Biochemist: The target is a ProQ/FINO family protein from Rhodoblastus acidophilus: MNKTAKARCNAARDLLHAKWPTAFAGRGCSKKPLAIGITKQIMTELPEIGFHRLTAALSDYCSGPTYLRNVIEGAPRVGLDGRPCGVVSPDEASYAAQRLADWKTHRDAKSVERAAQ

The starting nanobody, numbered sequentially: QVQLQESGGGLVQAGGSLRLSCAVSGSNINILSLDWYRQAPGKQRELVASLISLVLIDYADSVKGRFTITRDNAKNTVYLQMNSLKPEDTAVYYCHADLYESEDSDDVEDYWGQGTQVTVSS

Computed backbone of the complex, before any changes:
Amino acid sequence: MNKTAKARCNAARDLLHAKWPTAFAGRGCSKKPLAIGITKQIMTELPEIGFHRLTAALSDYCSGPTYLRNVIEGAPRVGLDGRPCGVVSPDEASYAAQRLADWKTHRDAKSVERAAQ
Amino acid sequence: QVQLQESGGGLVQAGGSLRLSCAVSGSNINILSLDWYRQAPGKQRELVASLISLVLIDYADSVKGRFTITRDNAKNTVYLQMNSLKPEDTAVYYCHADLYESEDSDDVEDYWGQGTQVTVSS
Repeated sequence: MNKTAKARCNAARDLLHAKWPTAFAGRGCSKKPLAIGITKQIMTELPEIGFHRLTAALSDYCSGPTYLRNVIEGAPRVGLDGRPCGVVSPDEASYAAQRLADWKTHRDAKSVERAAQ
Repeated sequence: QVQLQESGGGLVQAGGSLRLSCAVSGSNINILSLDWYRQAPGKQRELVASLISLVLIDYADSVKGRFTITRDNAKNTVYLQMNSLKPEDTAVYYCHADLYESEDSDDVEDYWGQGTQVTVSS
């Protein structure tokens, strides 16, 4: 994802945070696992965002360590109203842990690369 | 080039179960979502289940509690487990992906499988 696409993701994420601040944390902040079904609800209440833009923004939101480290088995998921709505399953937690481990491996490789400069 | 190939369709009696598979191949840096759509005769294609960032799930109302989208962590495969099937579930089921084709892409691209027929007899 290039700088232009990242800027669009940031703008869409800022819109989601502004509209539903109890569900979507700001960038760099700790993020609660989102409820199953939240994408369809967003498309109903904010159709102008468009499905492709929404999927890019949500993928960006859910891919970082501030989201993944909270996706643990039994953790409550948050709905658009900020209330608990379901829990993280064992399979979802296992996948998130793998994603987080991969993220850390990639970060550590970049740190070694920068230090050698 | 992303390629998607569905399998697991077939004929089943009402109340039965099927599991669809979608094998994802190709160089694939930024998959944003993996989704299942379906199209019944005379109807528009509709979203059935979506898996965004491989951790965020959504379902059409008509399949909630009956269908489950999952991914095998060790494979590039997404599944649709379909339980308590009804004649109304009869359709061609399509695997779909939204993605960026490369690190330098600035637009989302989408890819479709060829579809697999599911027929539920009463």

Structures and effects on binding alike are computed here, not measured.

What does E103G/S105Q/D107Y do in CDR3?

Structural biologist: The backbones of Glu103 and Ser105 hydrogen-bond to the target's N-terminus, and Asp107 forms a salt bridge with target Arg8. The variant is predicted to diminish binding. It has no reliable pose, perhaps partly because tyrosine cannot supply that charge.

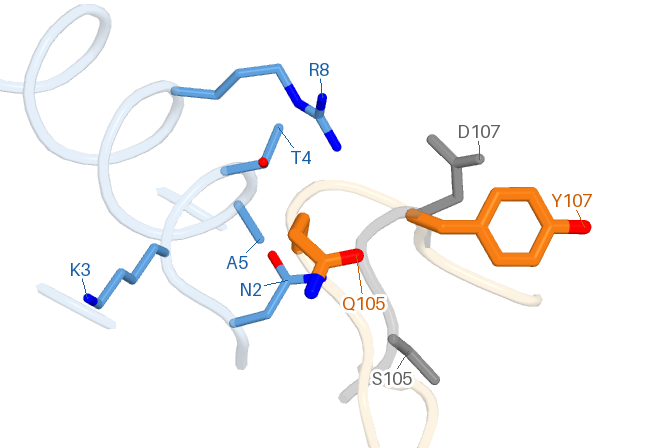
S105Q/D107Y overlaid on the earlier pose near target Asn2 and Arg8, with old side chains gray, new ones orange and target residues blue. Throughout, dashed lines are the polar contacts of just the one model drawn; only those that persist from model to model count as bonds in the text.

Biochemist: And I52L/S53Y, in CDR2?

Structural biologist: Ile52 rests on target Thr39, Thr55, Leu58 and Ser59, while Ser53's hydrogen-bond partners include target Ser59 and Ser63. Predicted binding diminishes. The placement is uncertain, but tyrosine may be too bulky against that helix.

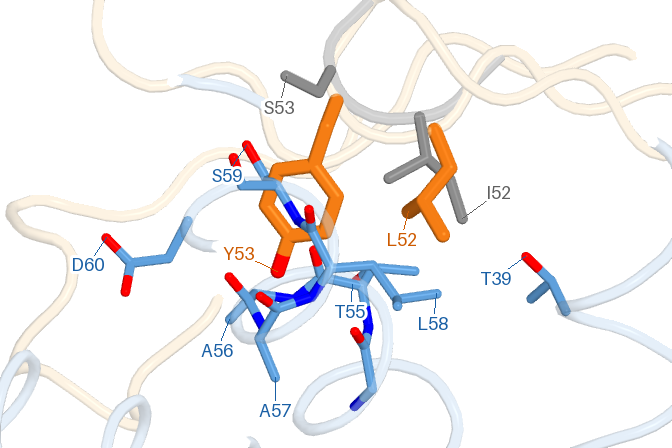
I52L/S53Y overlaid on the earlier pose near target Leu58 and Ser59.

Biochemist: What about Y100F/V108I?

Structural biologist: In CDR3, Tyr100 touches target Met1 and Ala5, and Val108 touches target His52. Though conservative, the pair is predicted to diminish binding. No dependable structure emerges to explain why.

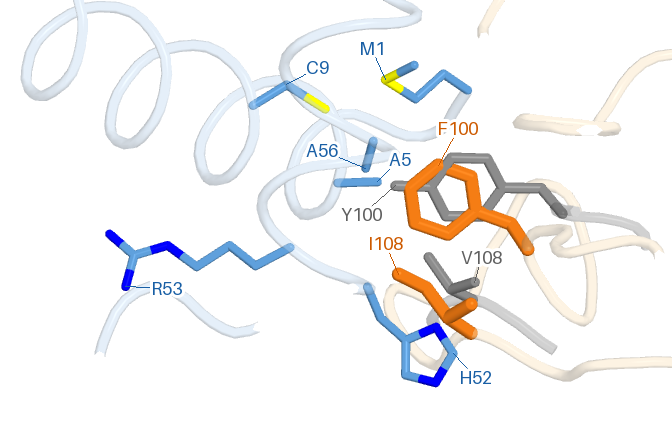
Y100F/V108I near target Met1, Ala5 and His52.

Biochemist: L32Y/L54V/Y100Q?

Structural biologist: Besides replacing Tyr100, this alters CDR1's Leu32, against target Ala56 and Ser59, and CDR2's Leu54, against target Tyr95. Binding is predicted to diminish. With the pose unresolved, no single change can be blamed.

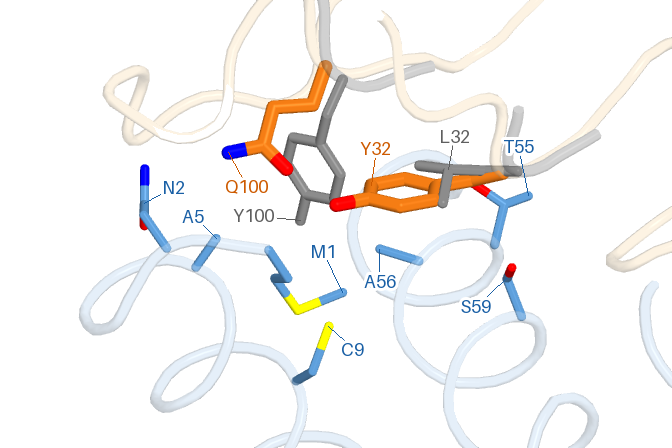
L32Y/Y100Q near target Ala5, Ala56 and Ser59.

Biochemist: How does D35L/D107L fare?

Structural biologist: CDR1's Asp35 only grazes target Phe51, and Asp107 pairs with target Arg8. The prediction is diminished binding, with no trustworthy pose. Losing the acid beside Arg8 may again contribute.

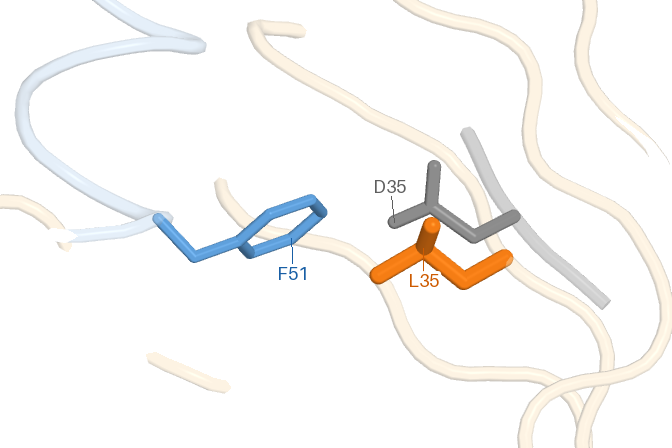
D35L beside target Phe51.

Biochemist: Y59W/Y100D?

Structural biologist: CDR2's Tyr59 leans on target Ile36, and Tyr100 on target Met1 and Ala5. This is predicted to diminish binding. The geometry is unclear, though aspartate seems ill suited to those nonpolar neighbors.

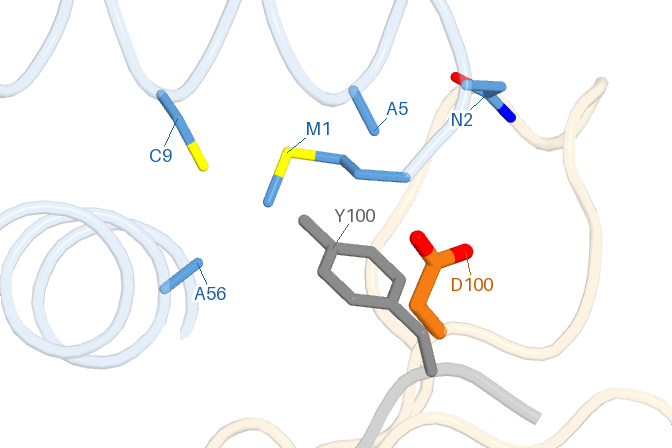
Y100D near target Met1 and Ala5.

Biochemist: What happens with D58Q/D107E?

Structural biologist: Asp107 has its salt bridge, and CDR2's Asp58 hydrogen-bonds to the backbone of target Thr39 and Lys40. Modelled binding diminishes, and no clear pose forms. Glutamate keeps the charge, so Gln58 is a plausible but unproven cause.

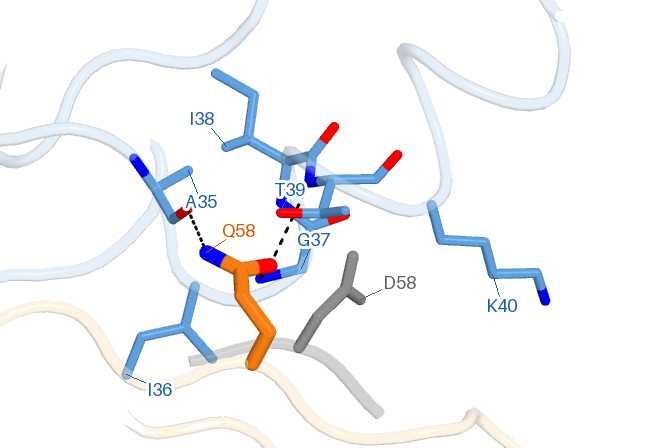
D58Q near target Thr39 and Lys40.

Biochemist: And L32M/D58S?

Structural biologist: Leu32 sits on the target's Ala56 and Ser59, and Asp58 holds that same stretch of backbone. These changes are predicted to diminish binding. The pose is doubtful; serine may accept those hydrogen bonds less well.

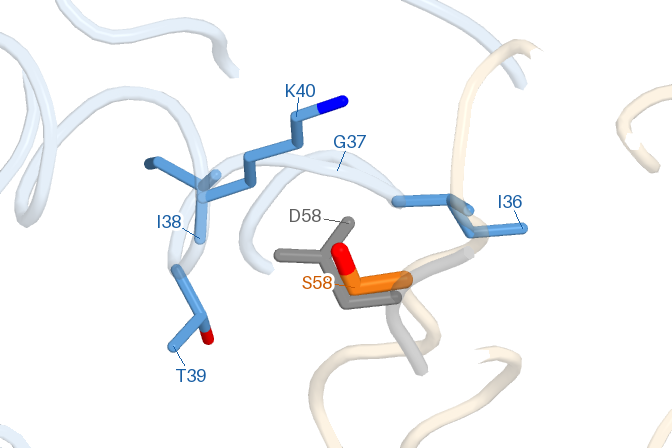
D58S overlaid on the earlier pose near target Thr39 and Lys40.

Biochemist: I52P/S105L/V108L?

Structural biologist: Ile52 lies against the target helix bearing Leu58, Ser105's backbone bonds to target Asn2, and Val108 meets target His52. Predicted binding diminishes, leaving the starting design as the running best. Nothing docks convincingly, though proline could distort CDR2.

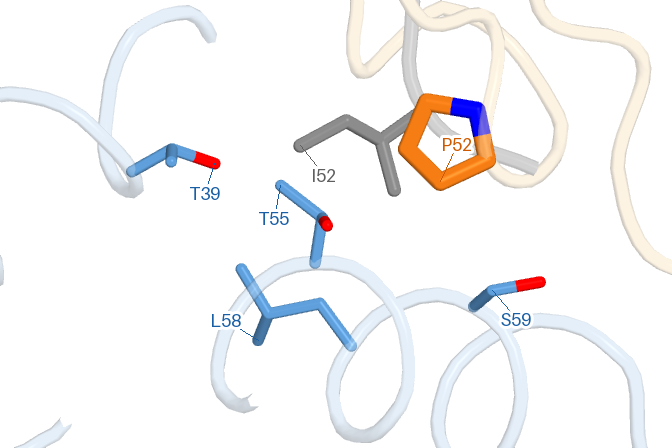
I52P near target Thr55, Leu58 and Ser59.

Biochemist: What about D98V/V108P?

Structural biologist: CDR3's Asp98 hydrogen-bonds to target His52 and Thr55, and Val108 also touches His52. The pair is predicted to boost binding greatly and becomes the running best. Val98 nestles against target Phe51, His52 and Thr55, while Pro108 stays on His52. Valine probably avoids the cost of burying a charge, and proline may stiffen the loop, but their contributions cannot be separated.

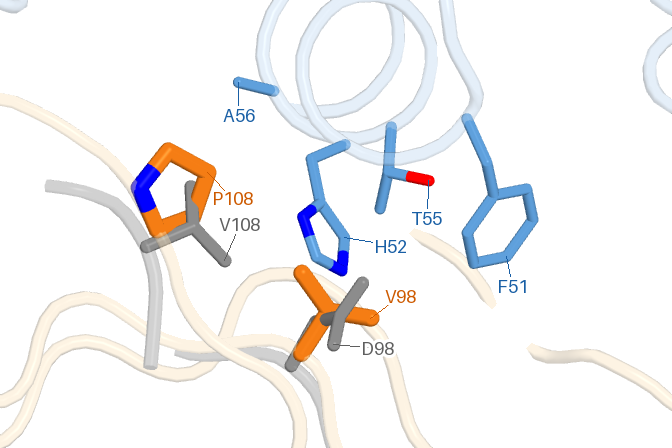
D98V/V108P against target Phe51, His52 and Thr55.

Biochemist: On that background, Y59I/D107E?

Structural biologist: Tyr59's backbone now bonds to target Lys40, and Asp107 still pairs with target Arg8. Predicted binding is essentially unchanged, so the running best stands. Ile59 makes no lasting contact, while Glu107 keeps the salt bridge, suggesting either acid can serve.

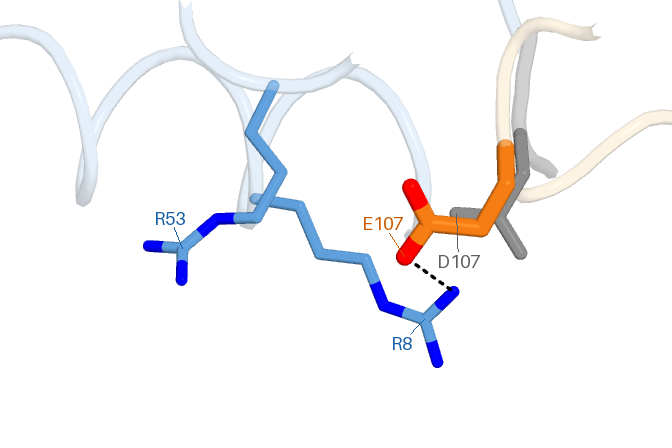
D107E near target Arg8 and Arg53.

Biochemist: S53P/D58E?

Structural biologist: Ser53 hydrogen-bonds to target Ser59 and Ser63, and Asp58 to the backbone of target Lys40. The variant is predicted to diminish binding. Pro53 touches target Leu58 and Ser59 but has no hydroxyl, and Glu58 merely brushes target Ile36. The lost hydrogen bonds probably matter.

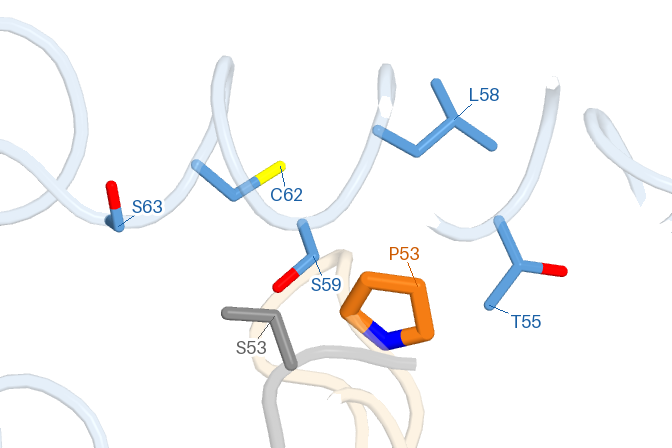
S53P near target Leu58, Ser59 and Ser63.

Biochemist: How about L54V/V98A/Y100S?

Structural biologist: Leu54 covers target Tyr95, Val98 the Phe51 patch, and Tyr100 target Met1 and Ala5. Binding is predicted to diminish sharply, with no credible pose. Every side chain shrinks, which presumably strips away nonpolar packing.

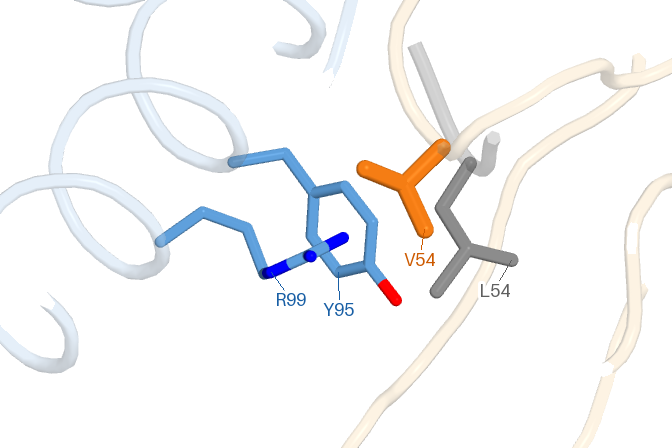
L54V near target Tyr95 and Arg99.

Biochemist: S33D/S53P?

Structural biologist: CDR1's Ser33 hardly reaches target Thr55, while Ser53 bonds to target Ser59 and Ser63. Here predicted binding diminishes steeply. The nanobody docks differently: Asp33 takes over those serines and pairs with target Arg99, and Pro53 moves onto target Tyr95 and Arg99. The new bonds apparently cannot compensate for the rearrangement.

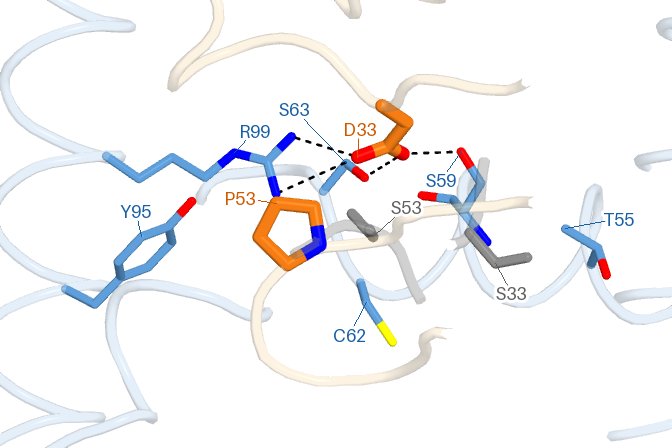
S33D/S53P near target Ser59, Ser63, Tyr95 and Arg99.

Biochemist: And L56M/S105A?

Structural biologist: CDR2's Leu56 sits among target Leu34, Ile38, Leu58 and Cys62, and Ser105's backbone bonds to target Asn2. This is predicted to boost binding, giving a new running best. Met56 lies on target Ile36, Ala105 keeps the backbone bond, and the binder's Leu32 gains target Thr55. Flexible methionine may let CDR2 resettle, although Ser53 loses its bond to target Ser63 and neither change is isolated.

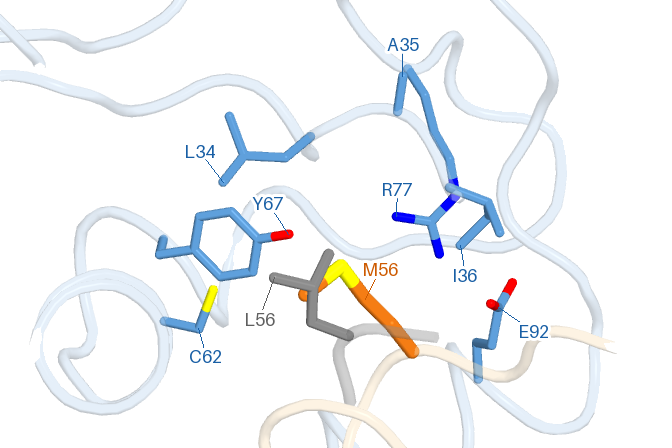
L56M near target Leu34, Ile36 and Cys62.

Biochemist: A105S/P108L?

Structural biologist: Ala105's backbone bonds to target Asn2, and Pro108 touches target His52 and Ala56. A large drop in binding is predicted. Ser105 keeps the bond, but Leu108 loses Ala56 and the pose shifts. An earlier running best carries Ser105, so I suspect the loss of proline's rigidity.

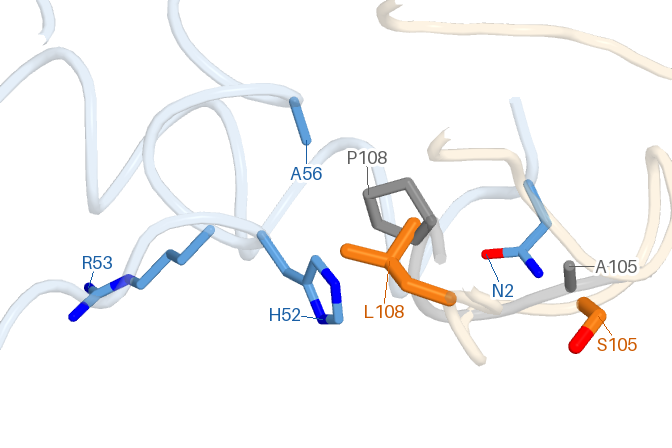
A105S/P108L near target Asn2, His52 and Ala56.

Biochemist: What does N30R/I52L/D106E do?

Structural biologist: CDR1's Asn30 and CDR2's Ile52 have no stable contact at this stage; CDR3's Asp106 bonds to target Asn2 and touches target Thr4. Together the changes are predicted to boost binding, and they are carried forward. Arg30 reaches target Met1, Leu52 meets target Leu58, and Glu106 forms a salt bridge with target Arg8. Glutamate's extra reach plausibly helps, but any of them could be responsible.

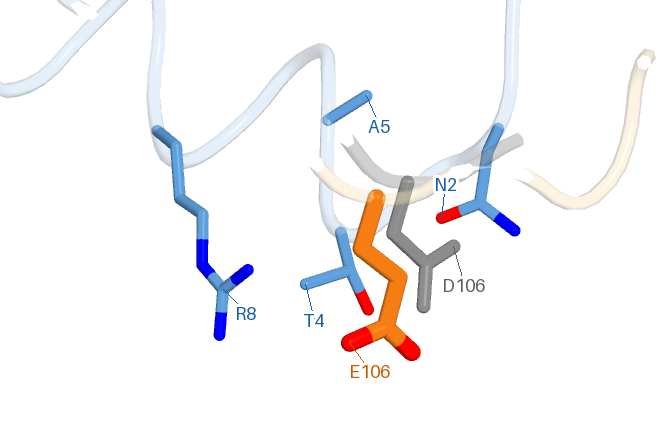
D106E near target Asn2, Thr4 and Arg8.

Biochemist: L32V/V55F/M56F?

Structural biologist: Leu32 rests on target Thr55, Ala56 and Ser59. CDR2's Val55 touches target Ala96 and bonds through its backbone to target Arg77, while Met56 covers target Leu34 and Ile36. The variant is predicted to diminish binding heavily. Phe55 reaches target Tyr67, Leu68 and Val71, and Phe56 meets target Ile38 and Cys62, yet Val32 loses Ser59, and the binder's Ile57 loses target Glu92 and Tyr95. The rings may displace their neighbor.

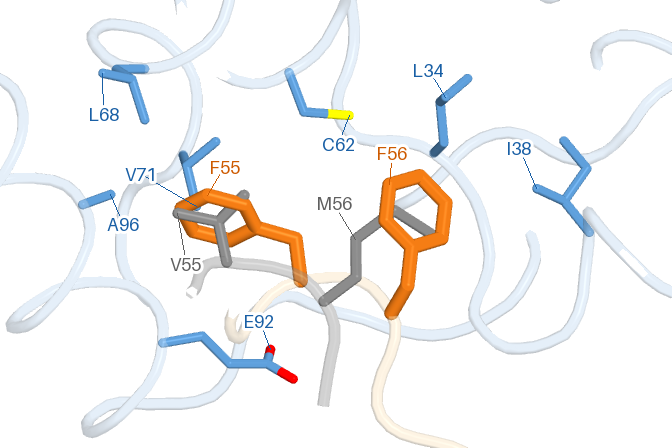
V55F/M56F near target Leu34, Ile38, Leu68 and Ala96.

Biochemist: Which design is best overall?

Structural biologist: The one carrying N30R/I52L/L56M/D98V/S105A/D106E/V108P. It has a confidently modelled interface and is predicted to bind far better than the start.

Its sequence: QVQLQESGGGLVQAGGSLRLSCAVSGSNIRILSLDWYRQAPGKQRELVASLLSLVMIDYADSVKGRFTITRDNAKNTVYLQMNSLKPEDTAVYYCHAVLYESEDAEDPEDYWGQGTQVTVSS

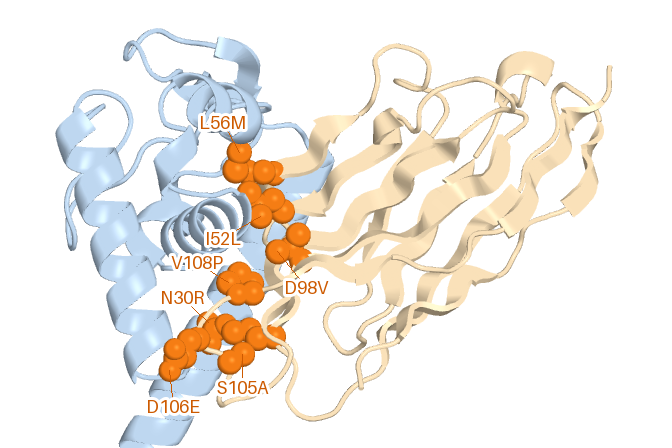
The whole final complex, target pale blue and binder pale orange, with side chains that differ from the start as orange spheres.

Biochemist: So what does this target want from a binder?

Structural biologist: The predictions favor nonpolar side chains along the target helix from Phe51 to Ser59, supplied by the binder's Leu32, Leu52, Val98, Tyr100 and Pro108. They favor acids at binder positions 106 and 107, facing target Arg8 and Arg53. In CDR2, small polar Ser53 suits target Ser59 and Ser63, while Leu54, Val55, Met56 and Ile57 provide aliphatic packing around the target's Tyr95 helix and Leu34–Ile36 loop.

Variants fare worse in the predictions when they put proline or tyrosine at binder position 53, put aromatic rings at 55 and 56, replace Asp58, Tyr100 or Pro108, or remove the charge at 107. Those changes all come in combinations, so each warning is tentative.